Mutating a minibinder against the Holliday junction resolvase RuvC

The target is the Holliday junction resolvase RuvC from Bacillota.

Target sequence: MRCLGIAIKKNEIWYSVVDGEQMESALIYETGKQNYRAESQSLMMDFSNIFIELITKYRPNRVAYKLYLDTNIQQIPYMHYSLGVLNLVCLQNGIEARARSSTWITAGKKAKIIRFEKYFAQKKFTNEEMAATLVAWFELEE

Starting binder sequence: SDAAIDAALALVERLEAIWDAVGGDNDPELKRILNAAIDEYDALRKERNGGKENSIYQLWLRDQ

The two are predicted to dock like this:
Amino acid sequence: MRCLGIAIKKNEIWYSVVDGEQMESALIYETGKQNYRAESQSLMMDFSNIFIELITKYRPNRVAYKLYLDTNIQQIPYMHYSLGVLNLVCLQNGIEARARSSTWITAGKKAKIIRFEKYFAQKKFTNEEMAATLVAWFELEE
Amino acid sequence: SDAAIDAALALVERLEAIWDAVGGDNDPELKRILNAAIDEYDALRKERNGGKENSIYQLWLRDQ
């Protein structure tokens, strides 16, 4: 199974592609980021093209993303616009997209995150790369 | 110490297995016990690292 995780920071769309049948055997296939111009007149099309490219290239079975609930009000339109377009693109391609907010991590998930640190200890993550990998990795949870 | 950290991790892993088996989301006492074990593990790890390292869970919360 292949899971695509998405995390947003400012004008950066960070992604992680995680392959595996279960969390314990998961491998990070690739991570990266795509930039966009906040002032672009074609902003919604730019988001659509970014997400179509990611889905076409990686052909994920599932998509998950970090949902930002307590973001700065000036950044809310850009973060939520991109995530809105992500949901639309996923729907049009028959892919389930799942939102993961700050309250998504229960006590059971906190315990599993400790193992994430051990499992991926050799990789140095940016915060956004880690968030994208986390949401993708948890899609392998039964 | 490393031995104490290993013991705390083993307890968290055991409690997580119980949590998964019984559906702990609906058990406030199991939730309290598991959170306490996680907090102890995090405290021991942070102490070993000189108090400067955030857990992945803390980093997840910070990037709102």

Every structure and outcome here comes from computational prediction, and no affinity has been measured.

Round 1 puts arginine in place of Leu59 and phenylalanine in place of Trp60, both in the binder's third helix. Predicted affinity increases greatly. Leucine only grazes the target, whereas arginine hydrogen-bonds to its Asn127 and the backbone of Phe125 and Thr126, and rests against Met130. Phenylalanine sits in much the same hydrophobic pocket as tryptophan, trading contact with the target's Ser102 for Leu134. Either mutation could be responsible, and both enter the running best.

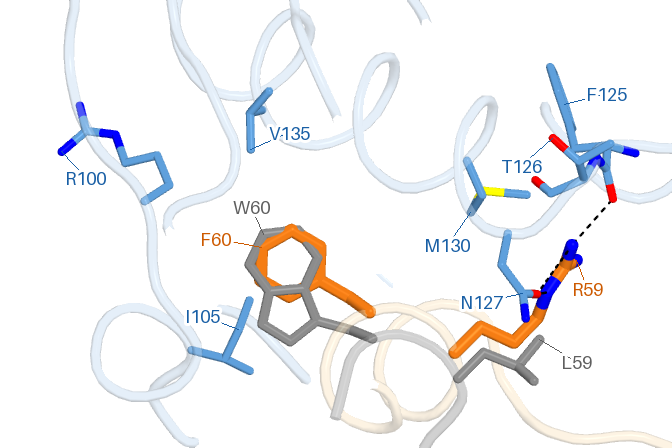
Phenylalanine in place of Trp60 and arginine in place of Leu59, with old side chains gray, new ones orange, and target residues including Ile105, Asn127 and Met130 blue. Dashes in these pictures mark polar contacts in a single prediction; some don't hold up in repeat predictions, and the text doesn't count them.

Round 2 tries alanine in place of Glu16, valine in place of Tyr57 and tryptophan in place of Phe60. This is a poorer predicted binder than the running best and is set aside. In the binder's first helix, alanine gives up a salt bridge to the target's Arg115, while in the third, valine loses touch with the target's Ile114. The missing charge pair is a plausible cost, but the three effects cannot be separated.

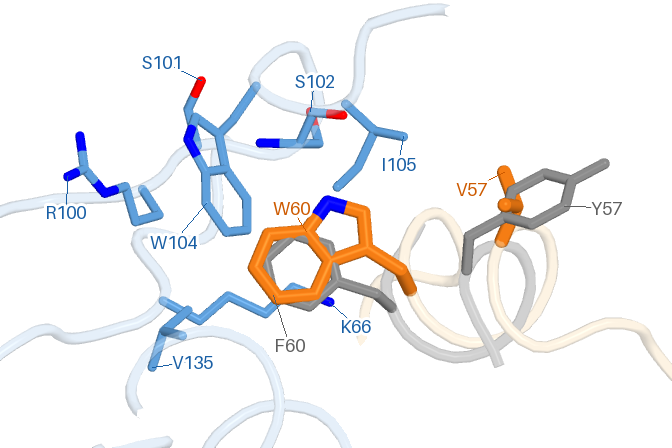
Tryptophan in place of Phe60 and valine in place of Tyr57, with target residues including Lys66, Trp104 and Ile105.

Round 3 has alanine in place of Arg59 and tryptophan in place of Phe60. It is predicted to bind much more weakly, so neither is kept. Alanine still touches the target's Asn127 but cannot make arginine's side-chain hydrogen bonds. Tryptophan adds a hydrogen bond to the backbone of the target's Ser102, while the binder's Tyr57 and Leu61 each lose some hydrophobic packing.

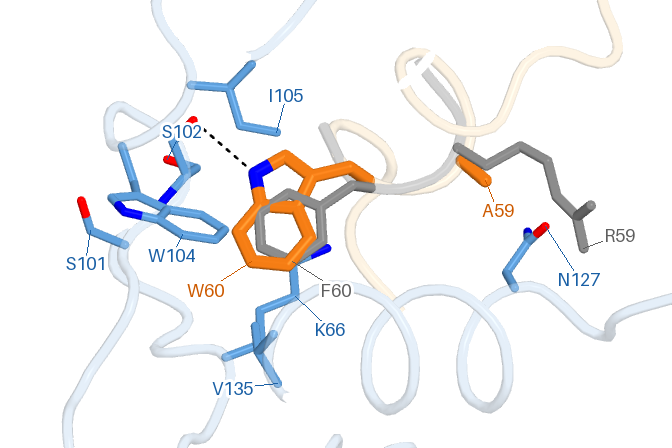
Tryptophan in place of Phe60 and alanine in place of Arg59, near the target's Ser102, Ile105 and Asn127.

Round 4 brings tyrosine in place of Leu34, histidine in place of Arg45 and serine in place of Arg62. The predicted effect is strongly negative, and all three are dropped. In the running best, Leu34 lies against the target's Ala107 and Ala111, and Arg45, also in the binder's second helix, pairs with the target's Glu117. The mutant cannot be placed reliably on the target, so crowding by tyrosine or a broken salt bridge is only a guess.

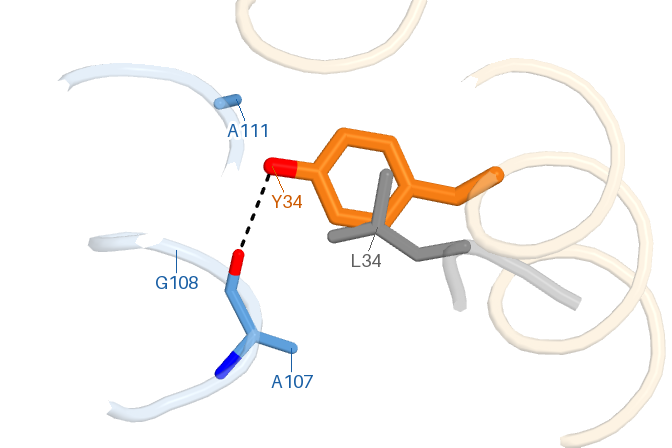
Tyrosine in place of Leu34, with the target's Ala107, Gly108 and Ala111.

Round 5 uses serine in place of Val12, methionine in place of Phe60 and serine in place of Gln64. Predicted affinity decreases sharply, and the running best stands. Beforehand, Val12 touches the target's Ala111, Phe60 fills its pocket and Gln64 has no lasting partner. The new binding arrangement is too uncertain for contacts to explain the drop.

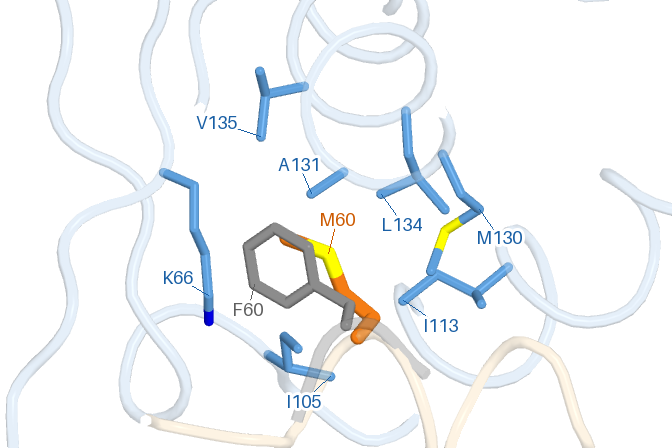
Methionine in place of Phe60, with target residues including Ile105, Ala131 and Leu134.

Round 6 puts glutamate in place of Asn35 and phenylalanine in place of Leu61. The design is predicted to bind more weakly and is discarded. Glutamate settles against the target's Ala107, and phenylalanine meets the same Ser102 and Ile105 as leucine. However, the binder's Ile56 and Phe60 lose the target's Leu134 and Trp104, respectively, so the larger ring may be nudging the third helix.

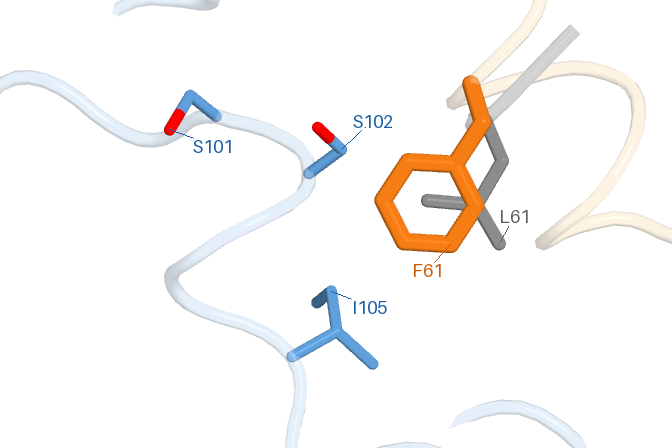
Phenylalanine in place of Leu61, beside the target's Ser101, Ser102 and Ile105.

Round 7 tests lysine in place of Arg45 and tryptophan in place of Phe60. The predicted effect is negative, so neither carries forward. Lysine keeps the salt bridge to the target's Glu117, and tryptophan keeps phenylalanine's partners. The cost may lie with their neighbors, since the binder's Leu61 and Asp63 lose contact with the target's Ile105 and Tyr68, respectively.

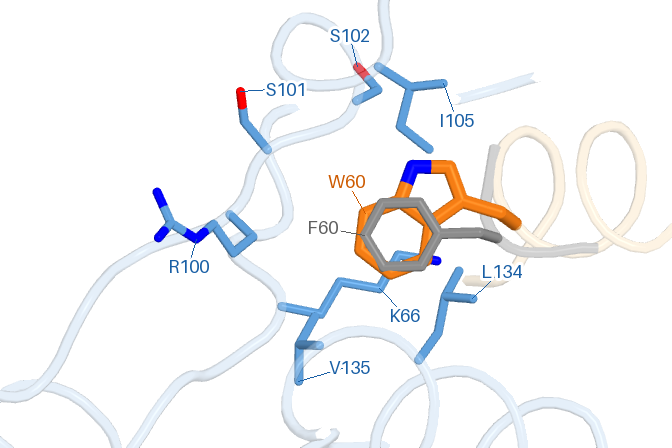
Tryptophan in place of Phe60, among the target's Lys66, Ile105, Leu134 and Val135.

Round 8 makes one mutation, glutamine in place of Glu16. Predicted affinity decreases, and glutamate stays. Glutamine is similar in size and still lies against the target's Ala111 and Lys112, but the salt bridge to Arg115 becomes a hydrogen bond. This suggests that the basic patch favors a negative charge as well as a matching shape.

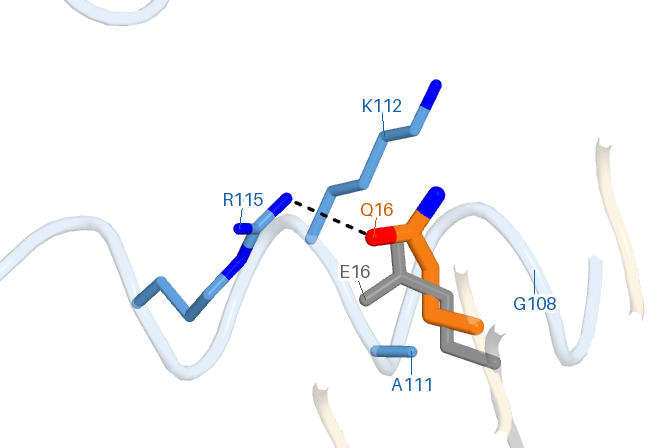
Glutamine in place of Glu16, facing the target's Ala111, Lys112 and Arg115.

Round 9 combines aspartate in place of Glu16, methionine in place of Phe60 and tyrosine in place of Arg62. It is a much poorer predicted binder and goes no further. Aspartate pairs with the target's Lys112 instead of Arg115, and tyrosine finds no stable partner. Methionine loses the target's Arg100, Trp104 and Val135, so a flexible chain probably fills this pocket less well than a broad ring, though it is not tested alone.

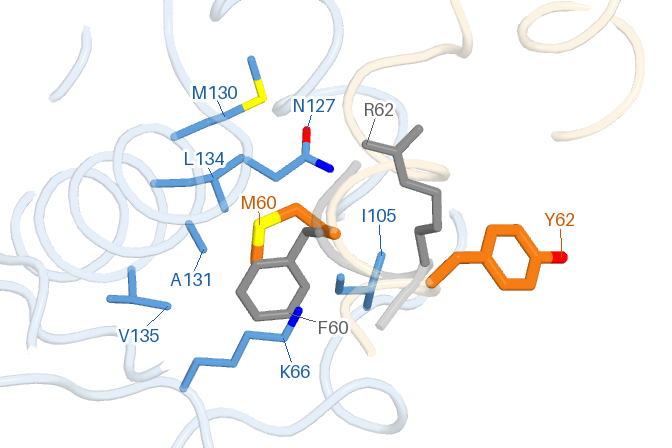
Methionine in place of Phe60 and tyrosine in place of Arg62, with target residues including Lys66, Ile105 and Val135.

Round 10 has leucine in place of Asp42 and alanine in place of Arg45. The binder is predicted to bind more weakly, and both are dropped. Neither new side chain engages the target consistently. Since Asp42 only brushes the target's Ile114, the likelier cost is the lost salt bridge from Arg45 to the target's Glu117.

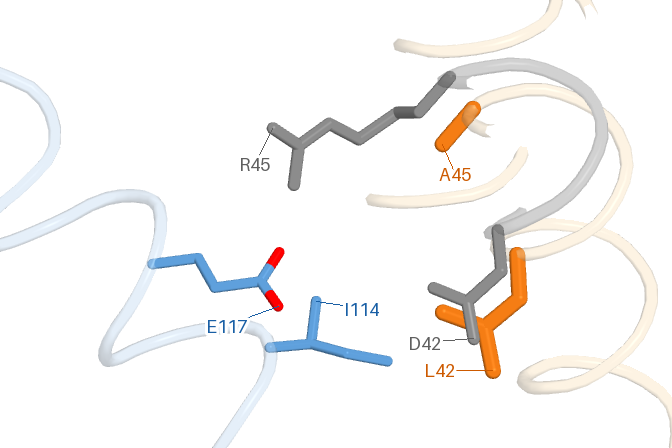
Alanine in place of Arg45 and leucine in place of Asp42, with the target's Ile114 and Glu117.

Round 11 tries valine in place of Ile56. The predicted effect is negative, so isoleucine remains. Valine, one carbon smaller, still reaches the target's Ile113, Met130 and Leu134, and exchanges Phe120 for Phe116. Elsewhere, the binder's Asp63 loses its salt bridge to the target's Lys66 but gains contact with Asp70. These mixed changes offer no clear explanation.

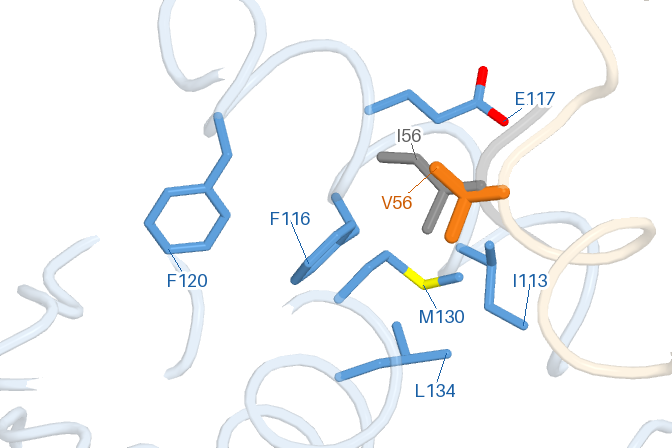
Valine in place of Ile56, among the target's Ile113, Phe116, Phe120 and Met130.

Round 12 puts glutamate in place of Lys31 and valine in place of Asn54. The design is predicted to bind more tightly and becomes the running best. Glutamate sits more firmly against the target's Ala107, and the binder's Asn35 gains a hydrogen bond to the target's Lys110. Reversing a charge near this basic surface may help. Valine, in a binder loop, makes no lasting contact but could act indirectly.

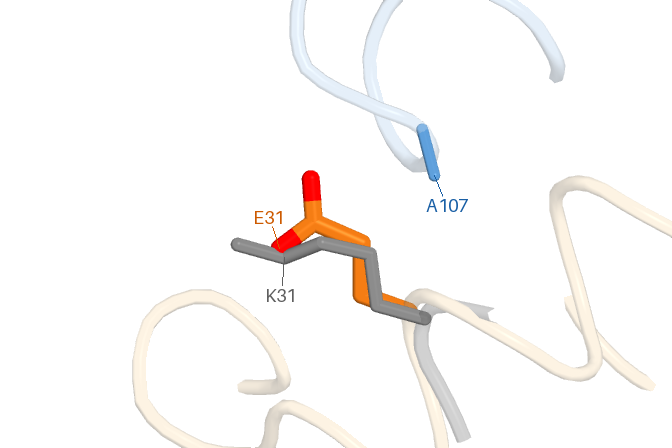
Glutamate in place of Lys31, beside the target's Ala107.

Round 13 uses leucine in place of Arg59 and tryptophan in place of Phe60. Predicted affinity is essentially unchanged, and the running best stays. Leucine loses the hydrogen bonds to the target's Phe125 and Asn127, while tryptophan occupies the usual pocket. This undoes round 1 at no clear cost, so that pair's advantage seems to depend on the rest of the binder. A new salt bridge from the binder's Asp20 to the target's Arg115 may compensate.

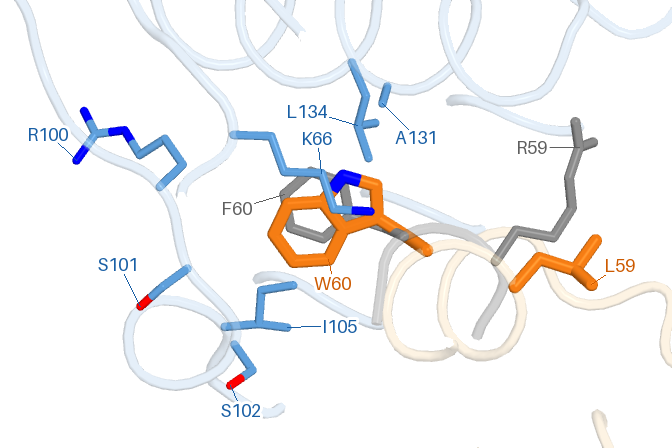
Tryptophan in place of Phe60 and leucine in place of Arg59, with target residues including Lys66, Ile105 and Leu134.

Round 14 brings methionine in place of Leu9, alanine in place of Glu16 and aspartate in place of Asn35. The result is a poorer predicted binder and is not kept. Methionine gains packing against the target's Ile114 and aspartate pairs with its Lys110, but alanine forfeits the salt bridges to its Lys112 and Arg115. That loss probably outweighs the gains, in line with round 8.

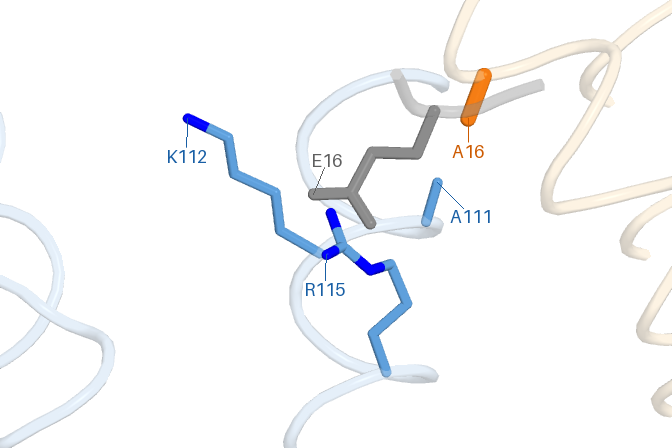
Alanine in place of Glu16, facing the target's Ala111, Lys112 and Arg115.

Round 15 tests valine in place of Tyr57 alone. Predicted affinity increases, and valine joins the running best. It keeps contact with the target's Lys110 and Ile113 and adds Ile114, suggesting that a compact, branched side chain suits this aliphatic surface. The decline in round 2 may therefore reflect the accompanying mutations or the different background.

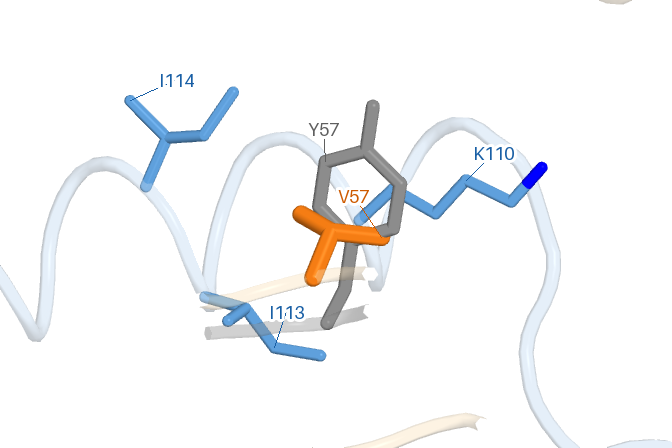
Valine in place of Tyr57, against the target's Lys110, Ile113 and Ile114.

Round 16 combines aspartate in place of Glu16, tyrosine in place of Ile56 and alanine in place of Arg59. The predicted effect is positive, and all three carry forward. Tyrosine gives up the target's Ile113 but reaches Phe125 while keeping Phe116, giving its ring aromatic neighbors. Aspartate preserves the salt bridges to the target's Lys112 and Arg115, and the binder's Asp20 and Asp63 gain bridges of their own. Together these may outweigh arginine's lost hydrogen bonds, though no single mutation can take the credit.

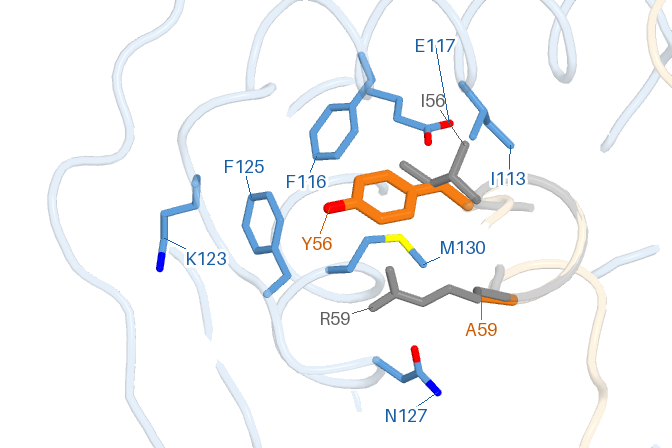
Tyrosine in place of Ile56 and alanine in place of Arg59, near the target's Phe116, Phe125, Asn127 and Met130.

Round 17 puts glutamate in place of Val12, lysine in place of Glu31 and phenylalanine in place of Tyr56. The design is predicted to bind far more weakly and is set aside. Phenylalanine keeps tyrosine's partners, lysine only skims the target's Ala107, and glutamate presses against its nonpolar Ala111 and Ile114. The binder's Asp20 also loses its salt bridges. That loss and a charge on a hydrophobic surface are plausible costs, but the mutations are not separated.

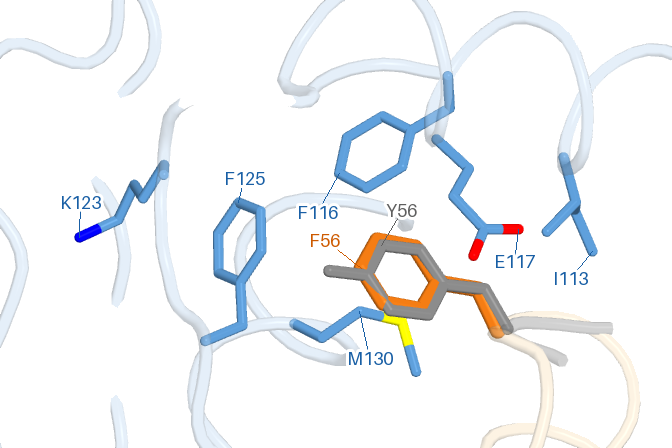
Phenylalanine in place of Tyr56, near the target's Phe116, Glu117, Phe125 and Met130.

The best design overall comes from round 16 and is a far better predicted binder than the start, with a confidently modelled interface. It differs from the start by carrying Asp16, Glu31, Val54, Tyr56, Val57, Ala59 and Phe60.

Final binder sequence: SDAAIDAALALVERLDAIWDAVGGDNDPELERILNAAIDEYDALRKERNGGKEVSYVQAFLRDQ

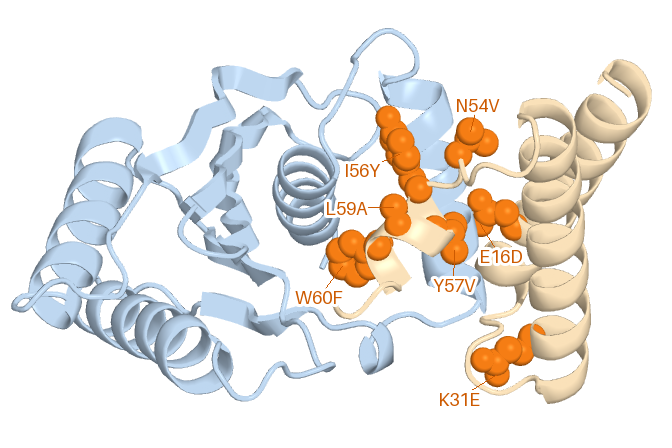
The whole final complex, with the target pale blue, the binder pale orange and side chains that differ from the start shown as orange spheres.

For this target, the predictions favor a hydrophobic third helix in the binder, built around an aromatic ring at position 60 that fills the pocket lined by the target's Ile105, Ala131, Leu134 and Val135. Phenylalanine has the most support, although a design with tryptophan matches it in one background. Binder position 57 does better with compact valine than with tyrosine. Position 56 appears to want more bulk: valine falls short of isoleucine, and the best design has tyrosine against the target's Phe116 and Phe125. Arginine at binder position 59 is dispensable.

The predictions also favor matching charges. That means glutamate or aspartate at binder position 16, supported by Asp20, opposite the target's Lys112 and Arg115, with the binder's Arg45 and Asp63 facing the target's Glu117 and Lys66. The binder's Trp19, Leu34, Ile38 and Tyr41 cover the nonpolar face of the target helix bearing Ala107, Ala111 and Ile114. The clearest thing to avoid is a neutral residue at binder position 16. Methionine at 60, polar or charged residues at 12, larger rings at 34 or 61, and replacing Arg45 also look unfavorable, though these appear only alongside other mutations.